The target is the DNA-binding transcriptional activator DecR from Gammaproteobacteria.

Target sequence: MLDKIDRKLLCLLQQDCTLSLQALADAVNLTTTPCWKRLKRLEDDGILLGRVALLDPEKLGLGLTAFVLIKTQHHSSEWYCRFVTVVSEMPEVLGFWRMAGEYDYLMRVQVADMKRYDDFYKRLVNSVPGLSDVTSSFAMEQIKYTTSLPIE

Starting binder sequence: GKKIILFELDFEFESKKTGASQPVNIAVFYENGFLHARIRVREKNPNAFDLSLIFELLEEILKILKEKKKLDIEKLEKRGEEIKKELEKQ

This is the structural model for those sequences.
């Protein structure tokens, strides 16, 4: 169970993962050893998954965001495993979910422009048989995007 | 929710070489206050055609909307018919 100190450490790391152990310990009024033990436990328990840099896709020339909804007539575990393997290896796919509802899957795709999206689309439909309905919706504006979870 | 269509092409391409057909919908619309730009490819074999011209048309539409300009519906519909003819050559 997470206590208030654990939650504070996670909140701090979500805002700035470059904080030193000393800085984190100071922020929660611990010495470094008990602070380190808490962080290690959070990692070992699979709560703290890792640390990554955040980048601006527009400034990197990757300004097109697409949300792709997929239906399939294939529901076998063999087809599922192949589909997941193919999509998981596509670097353009930043998110991939199995859906409840009319569609079976949702992808978030990030590419430079529509020409690169066409290249991605061709690879997807040629690599995965049985995609019977591919609906692409394009973001007009990214109003908010964060990886920060609302921990209390 | 309430849907307000700004632009829609909803038609079927048929290959003159193979006889294959491809229903395609391109739509720009408001629904529940959100602006959508969408291409929907419906068929069990969505790779029957090279759809690059459709994606080029959608890019033009997105550029116009991002610049907050008015869509020329007649021009876009004419462009859609030209693309339909070109796709049917595949």
């Amino acid at each position: 169970m997470l206590d208030k100190i654990d939650r504070k450490l996670l909140c701090l790391l979500q805002q700035d993962c470059t904080l030193s152990l000393q800085a984190l310990a100071d922020a929660v009024n611990l010495t470094t050893t008990p602070c380190w033990k808490r962080l290690k436990r959070l990692e070992d328990d699979g709560i703290l998954l890792g640390r990554v840099a955040l980048l601006d896709p527009e400034k990197l020339g990757l300004g097109l965001t697409a949300f792709v909804l997929i239906k399939t007539q294939h529901h076998s575990s063999e087809w599922y495993c192949r589909f997941v393997t193919v999509v998981s290896e596509m670097p353009e796919v930043l998110g991939f979910w199995r859906m409840a509802g009319e569609y079976d899957y949702l992808m978030r795709v990030q590419v430079a422009d529509m020409k690169r999206y066409d290249d991605f689309y061709k690879r997807l439909v040629n690599s995965v048989p049985g995609l019977s309905d591919v609906t692409s919706s394009f973001a007009m504006e990214q109003i908010k995007y964060t990886t920060s979870l609302p921990i209390e | 929710g309430k849907k307000i269509i700004l632009f829609e092409l909803d038609f079927e391409f048929e290959s003159k070489k193979t006889g294959a057909s491809q229903p395609v919908n391109i739509a720009v619309f408001y629904e529940n206050g959100f602006l959508h730009a969408r291409i929907r490819v419906r068929e069990k074999n969505p790779n029957a055609f090279d759809l690059s011209l459709i994606f080029e048309l959608l890019e033009e539409i997105l550029k116009i909307l991002k610049e907050k300009k008015k869509l020329d519906i007649e021009k876009l519909e004419k462009r859609g018919e030209e693309i339909k003819k070109e796709l049917e050559k595949q």

All structures here are computed, and each outcome comes from comparing those predictions, not from measurement.

In the starting binder, D50 forms a salt bridge with target K122, F55 rests against target M114, Y117, D118 and Y121, and E59 also touches M114. In which direction do D50Q, F55V and E59Y push binding? Sharply downward, the prediction says. The variant cannot be placed reliably on the target, so its contacts are unknown. Losing the broad F55 ring is one plausible cause.

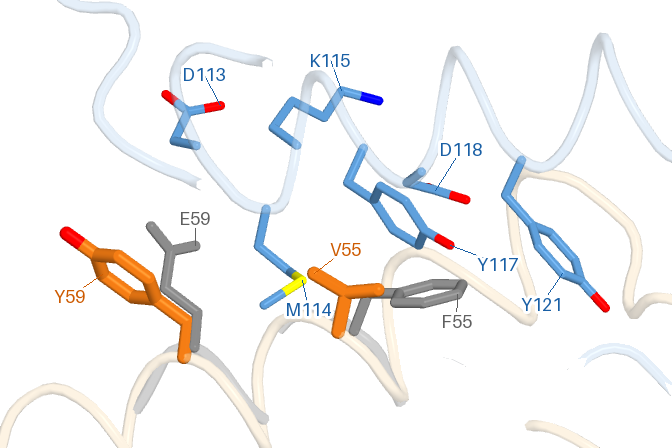
F55V and E59Y are overlaid on the earlier pose near target M114, Y117, D118 and Y121, with old side chains gray, new ones orange and target residues blue. Throughout, dashed lines are the polar contacts of just the one model drawn; the text follows the consensus of the predictions, so the two can differ.

Binder R38 lies against target T135, K44 grazes target Q73 and L131, and L65 meets target M140. If R38K, K44F and L65A were the only differences from the start, would binding remain the same? No, it is predicted to decrease. No dependable pose emerges, though alanine may be too short to cover M140.

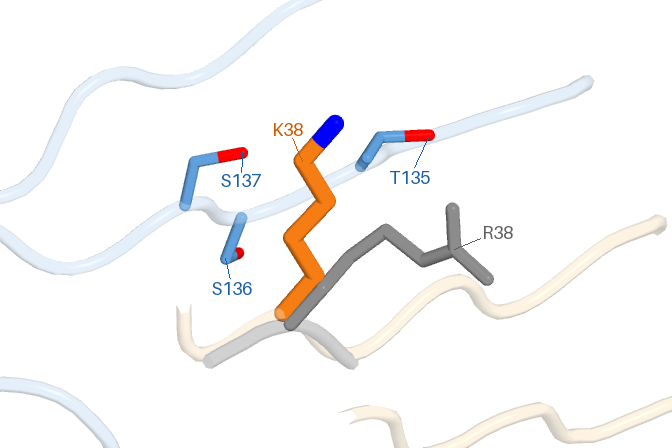
R38K is shown beside target T135, S136 and S137.

Binder A37 pairs its backbone with target F138, R40 contacts target Y103, D133 and T135, and F55 lies on the target helix around Y117. Are A37Q, R40L and F55Y bad news for binding? Yes, predicted binding weakens. The variant's placement is uncertain, but leucine cannot keep the salt bridge from R40 to D133, which may contribute.

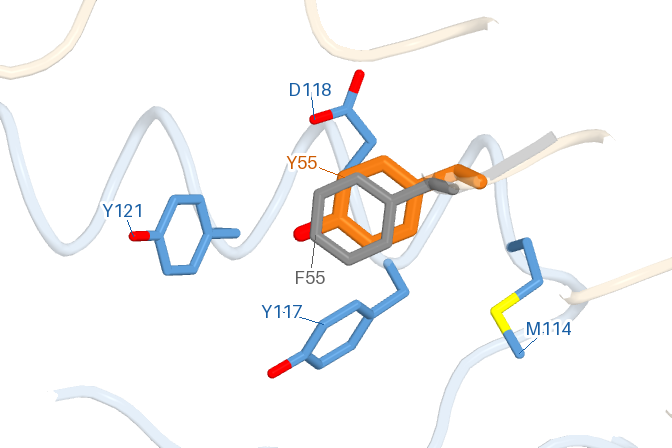
F55Y appears with target M114, Y117, D118 and Y121.

Binder L35 touches target M140, while F55 and E59 share target M114. Should the combination of L35E, F55L and E59M be avoided? Yes, modelled binding drops. Without a trustworthy pose, one can only suspect that a charge beside M140 and the loss of an aromatic ring suit this oily surface poorly.

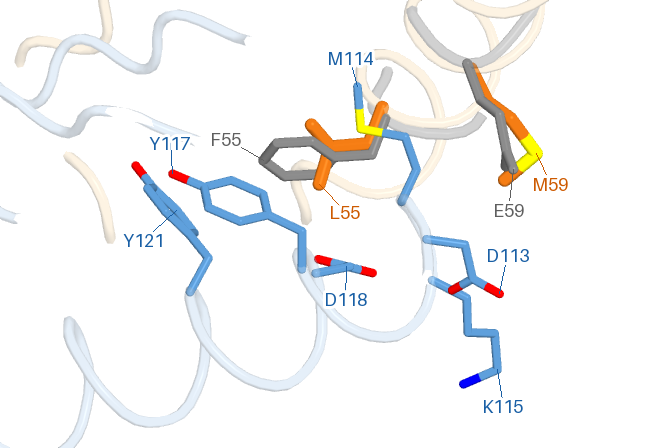
F55L and E59M are drawn near target M114, Y117, D118 and Y121.

Binder V41 makes a backbone hydrogen bond with target V134 and, like binder L51, touches target Y121, while D50 pairs with target K122. Are V41P, D50Y and L51I likely to harm binding? Yes, they are predicted to be harmful. The new contacts cannot be read with confidence. Proline lacks the backbone amide hydrogen used in strand pairing, making V41P a reasonable suspect.

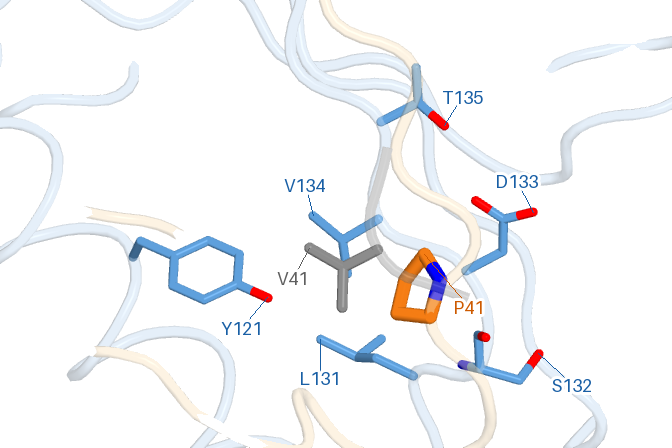
V41P is laid onto the earlier pose beside target Y121, D133 and V134.

Binder P46 sits against target V125, D50 against target K122, and L65 against target M140. Which way do P46N, D50P and L65F move binding? Downward, by prediction. No clear binding arrangement is found. Moving a proline within the binder's loop could change its shape, and the salt bridge to K122 is no longer possible.

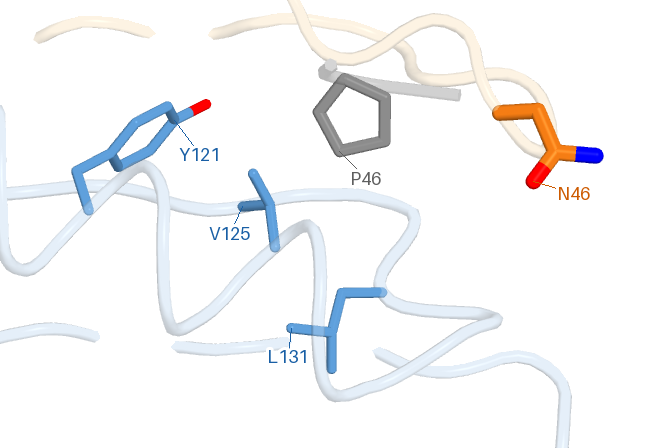
P46N is superimposed on the earlier pose near target Y121, V125 and L131.

Binder R38 contacts target T135, D50 pairs with target K122, and L58, on the first helix, leans on target M114. With only R38Q, D50N and L58K changed, would binding stay the same? No, it is expected to fall steeply, and the start remains the best design so far. The pose is unresolved, although a charged lysine would plausibly be a poor neighbour for M114.

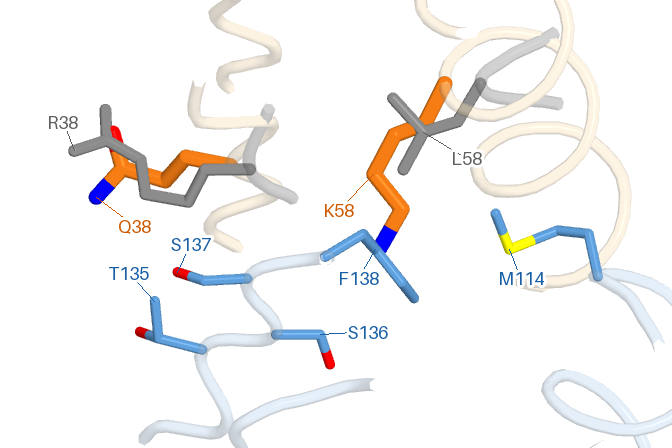
L58K and R38Q are overlaid on the earlier pose with target M114, T135 and F138.

Binder A37, on the third strand, pairs with the backbone of target F138, loop residue N45 has no lasting target contact, and E59 touches target M114. Might A37V, N45M and E59G be bad news for binding? No, they are very good news in the prediction, and this variant becomes the best design so far.

The binder shifts, and its strand pairing slides by two residues. V37 now bonds to the backbone of target S136 and rests its side chain on F138, while binder I39, V41 and E43 lose their former backbone partners. M45 lies against target V125 and V134 and makes a backbone bond with target L131. G59 hardly reaches M114, but binder F34 gains target F67, S137 and A139. New hydrophobic contacts at both ends of the strand may stabilize this alignment, though no single swap can be credited.

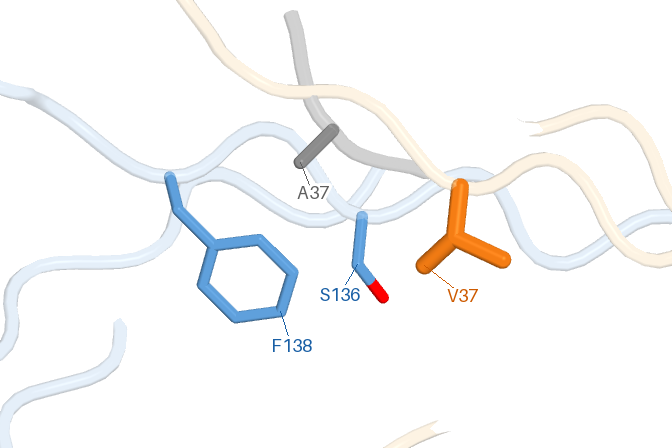
A37V is shown by target S136 and F138, with the old binder laid onto the new pose.

In this new design, binder V41 contacts target S132, R42 has a backbone hydrogen bond to target Q73, and L58 touches target M114. Should V41A, R42S and L58A be avoided? No, they boost predicted binding and are carried forward. A41 keeps the backbone bond to S132, while S42 and A58 only brush their old partners. Binder N47 now rests on target N126 and F55 reaches target F138, though L62 leaves target M140. Smaller side chains may let their neighbours settle more closely.

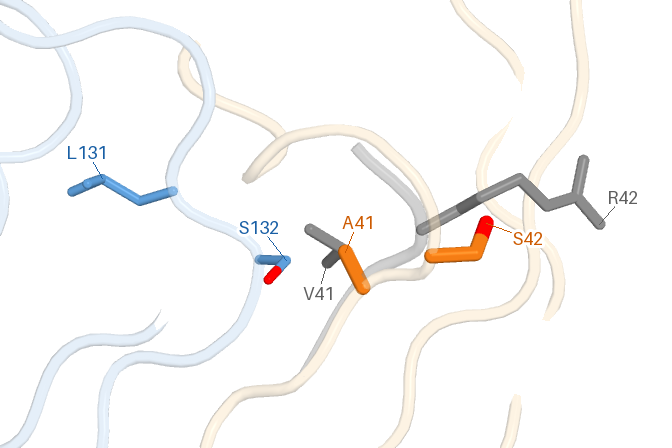
V41A and R42S appear beside target L131 and S132.

Binder K44 skims target G130 and L131, M45 nestles among target V125 and L131 through V134, and K66 touches target M140. Are K44S, M45N and K66M likely to hurt binding? Yes, the computed effect is harmful. S44 has no stable contact and N45 merely grazes V125, while M66 still meets M140. Losing the methionine at 45 is the likeliest explanation, since a short polar side chain cannot fill the same space.

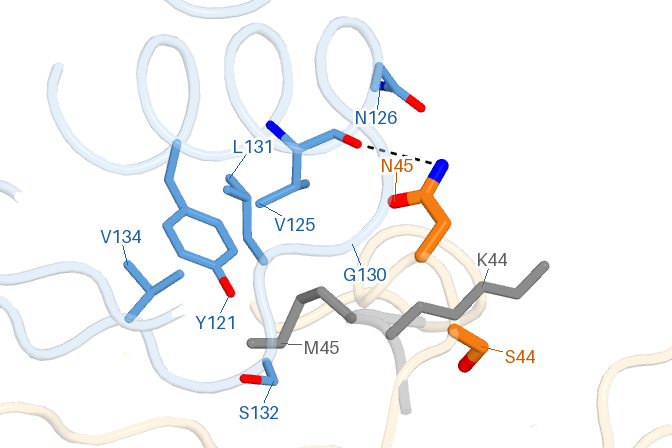
M45N and K44S are drawn with target V125, G130, L131 and V134.

Binder L51 touches target Y121, S52 is just within reach of target D118 and K122, and E88, on the second helix, has no regular partner on the target. In which direction do L51I, S52T and E88L push binding? Upward, in the prediction, so all three join the best design so far. I51 stays on Y121, and L88 remains out of contact. T52 hydrogen bonds to D118 and K122 and presses against D118. Threonine's extra methyl group may hold its hydroxyl toward these charged residues, although this swap is not tested alone.

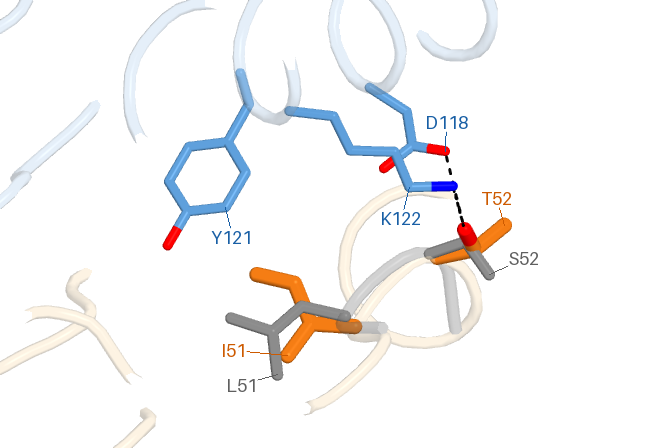
S52T and L51I are shown near target D118, Y121 and K122.

Binder L35 pairs with the backbone of target F138, S42 brushes target Q73 and S132, and M45 fills the patch around target V125 and V134. If L35Y, S42L and M45Y were the only differences from the best design so far, would binding hold steady? No, a large decrease is predicted. The binder moves: Y35 only skims target M140, L42 meets target S132 and D133, and Y45 lies on target N126, V128 and P129. Binder I39 replaces V37 as the partner of target S136, as at the start. The tyrosine at 45 may fit the methionine's site poorly, helping to undo the newer alignment.

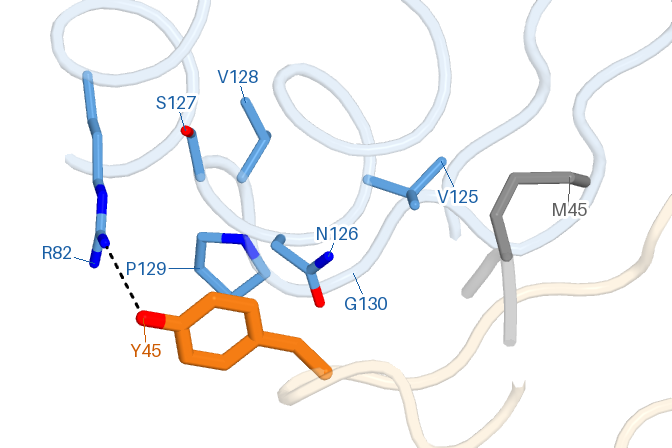
M45Y appears near target N126, V128 and P129, with the old binder laid onto the new pose.

Binder R40 forms a salt bridge with target D133 but sits near the like charge of target K71, A41 pairs with target S132, and L62 touches target F138. Would R40S, A41S and L62F be bad news for binding? Neither good nor bad: predicted binding is about the same, and the swaps are not kept. S40 still touches D133, S41 retains the backbone bond, and F62 spreads over target L64, M114, F138, A139 and M140. That wider coverage may be offset by losing the salt bridge and other contacts, including binder F55 with M114.

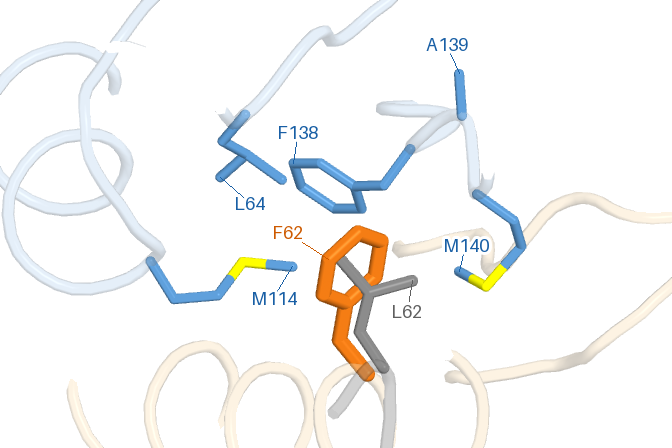
L62F is drawn among target L64, M114, F138, A139 and M140.

Binder G33 grazes target M140, R40 pairs with target D133, and F55 spans target M114, Y117, D118, Y121 and F138. Should G33F, R40F and F55V be avoided as a set? Yes, computed binding drops greatly. F33 adds little, F40 touches D133 without a charge, and V55 reaches only M114 and D118. Binder R38 takes over the salt bridge, but M45 loses its backbone bond to target L131. Valine is probably too small for the surface the ring covers, though the other swaps may share the blame.

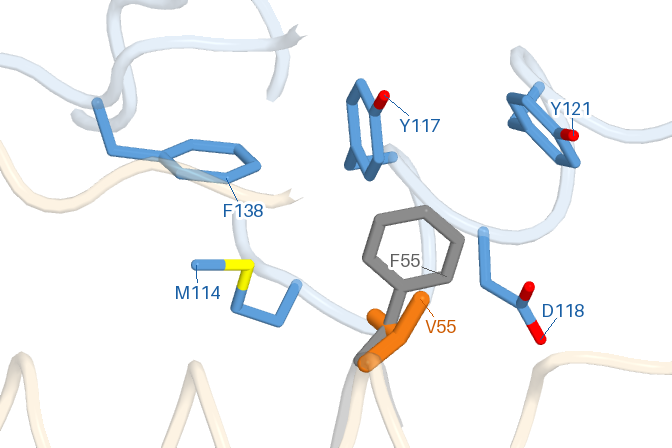
F55V is shown with target M114, Y117, D118, Y121 and F138.

Binder V37 and L62 both touch target F138, and N47 hydrogen bonds to target N126 and the backbone of target V125. Are V37L, N47H and L62Q likely to be harmful? Yes, binding is expected to weaken. L37 keeps the valine's contacts, but H47 loses the bond to V125, and Q62 meets target L64 instead of F138. Binder F55 also loses F138, so poorer hydrophobic cover of that ring may be part of the cost.

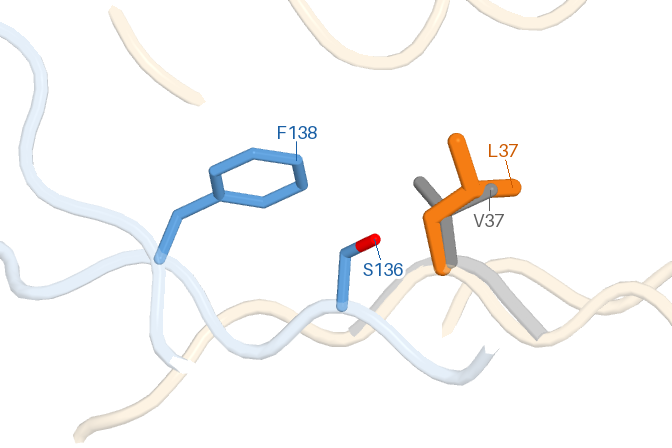
V37L appears beside target S136 and F138.

Binder V24 and V28, on the second strand, and K69, in a loop, make no persistent contact with the target. Where do V24I, V28A and K69E send binding? Far downward, according to the prediction. The new residues do not engage the target either, so their contacts do not explain the result. Binder M45 loses its hold on target L131, S132 and D133, perhaps because changes within the binder's fold reach its loop.

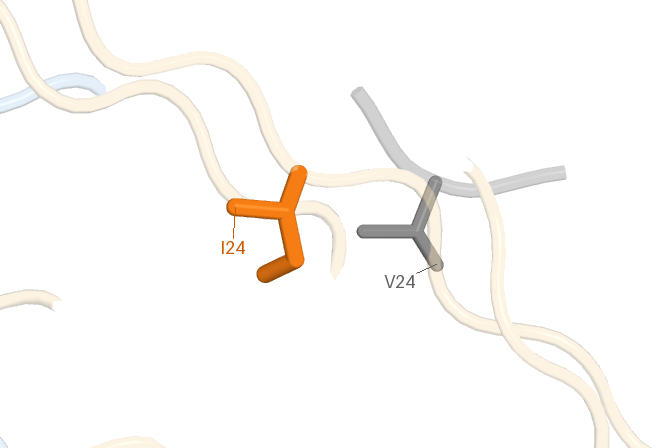
V24I is shown with the old binder laid onto the new pose and no target residue near enough to draw.

Along the binder's third strand, V37 contacts target S136 and F138, R38 touches target T135, and A41 pairs with target S132. Would binding be unchanged if only V37R, R38I and A41Y differed? No, it is predicted to decrease sharply. R37 bonds to S136 but no longer rests on F138, I38 stays on T135, and Y41 loses the backbone bond to S132. Binder I39 and M45 lose contacts too. Bulky side chains at 37 and 41 probably crowd a close-fitting face of the strand.

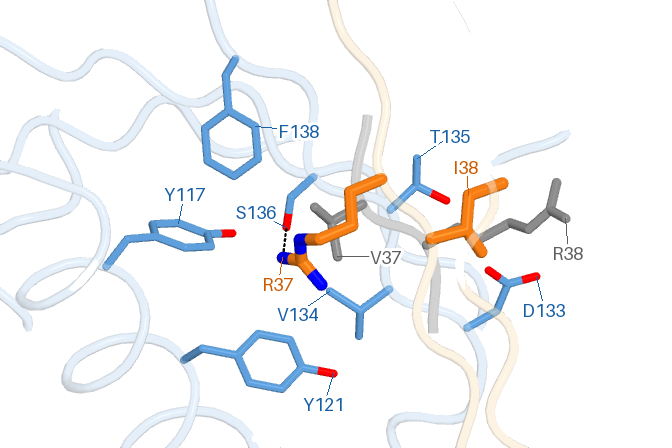
V37R and R38I are drawn near target Y117, T135, S136 and F138.

Binder R38 lies on target T135, I39 touches target Y121 and pairs with target V134, and L65 meets target M140. Are R38Q, I39A and L65H bad news for binding? Yes, modelled binding declines. Q38 gains hydrogen bonds to target Y103 and T135, and H65 stays on M140. A39 keeps its backbone bond but loses Y121, and binder M45 slips from target V125, L131 and S132. The added hydrogen bonds apparently do not repay the lost hydrophobic contact.

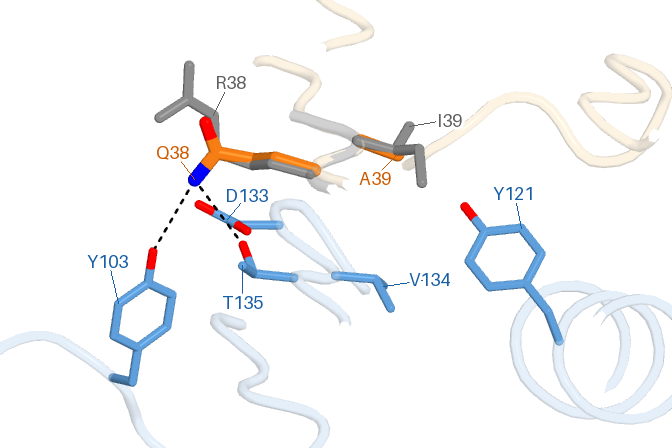
I39A and R38Q appear with target Y103, Y121, V134 and T135.

The best design overall carries A37V, N45M and E59G, then V41A, R42S and L58A, and then L51I, S52T and E88L. It is predicted to bind far better than the start, with a confidently modelled interface.

Final binder sequence: GKKIILFELDFEFESKKTGASQPVNIAVFYENGFLHVRIRASEKMPNAFDITLIFELAGEILKILKEKKKLDIEKLEKRGEEIKKELLKQ

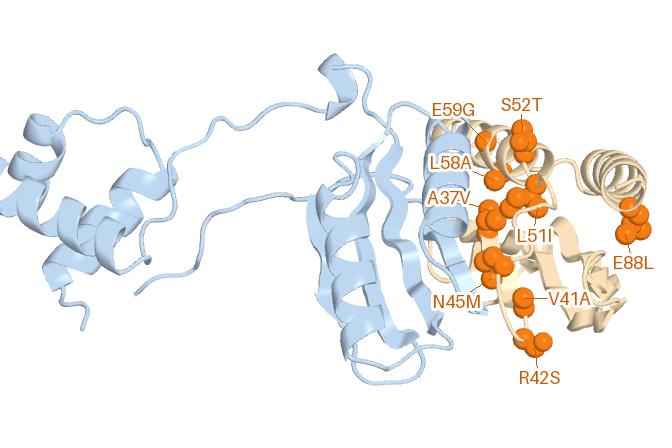
The whole final complex shows the target in pale blue and the binder in pale orange, with side chains that differ from the start as orange spheres.

Against DecR, the predictions favor a binder strand that pairs along the target's strand, with binder positions 35, 37, 39 and 41 bonded to the backbones of target F138, S136, V134 and S132. The preferred side chains are a compact hydrophobic one at 37, one large enough to reach target Y121 at 39, and a small one at 41. Binder F34 covers target F67 at one end. At the other, a flexible methionine at 45 fits against target V125 and V134, and N47 adds hydrogen bonds nearby.

On the binder's first helix, they favor threonine at 52 for target D118 and K122, phenylalanine at 55 for the surface around target Y117 and Y121, and hydrophobic residues at 62 and 65 for target F138 and M140. Because the swaps come in groups, each preference is an inference. The predictions argue against proline in the pairing strand, bulky residues at 37 and 41, smaller ones at 39 or 55, polar groups on the hydrophobic patches, and any change, even away from the interface, that unseats M45.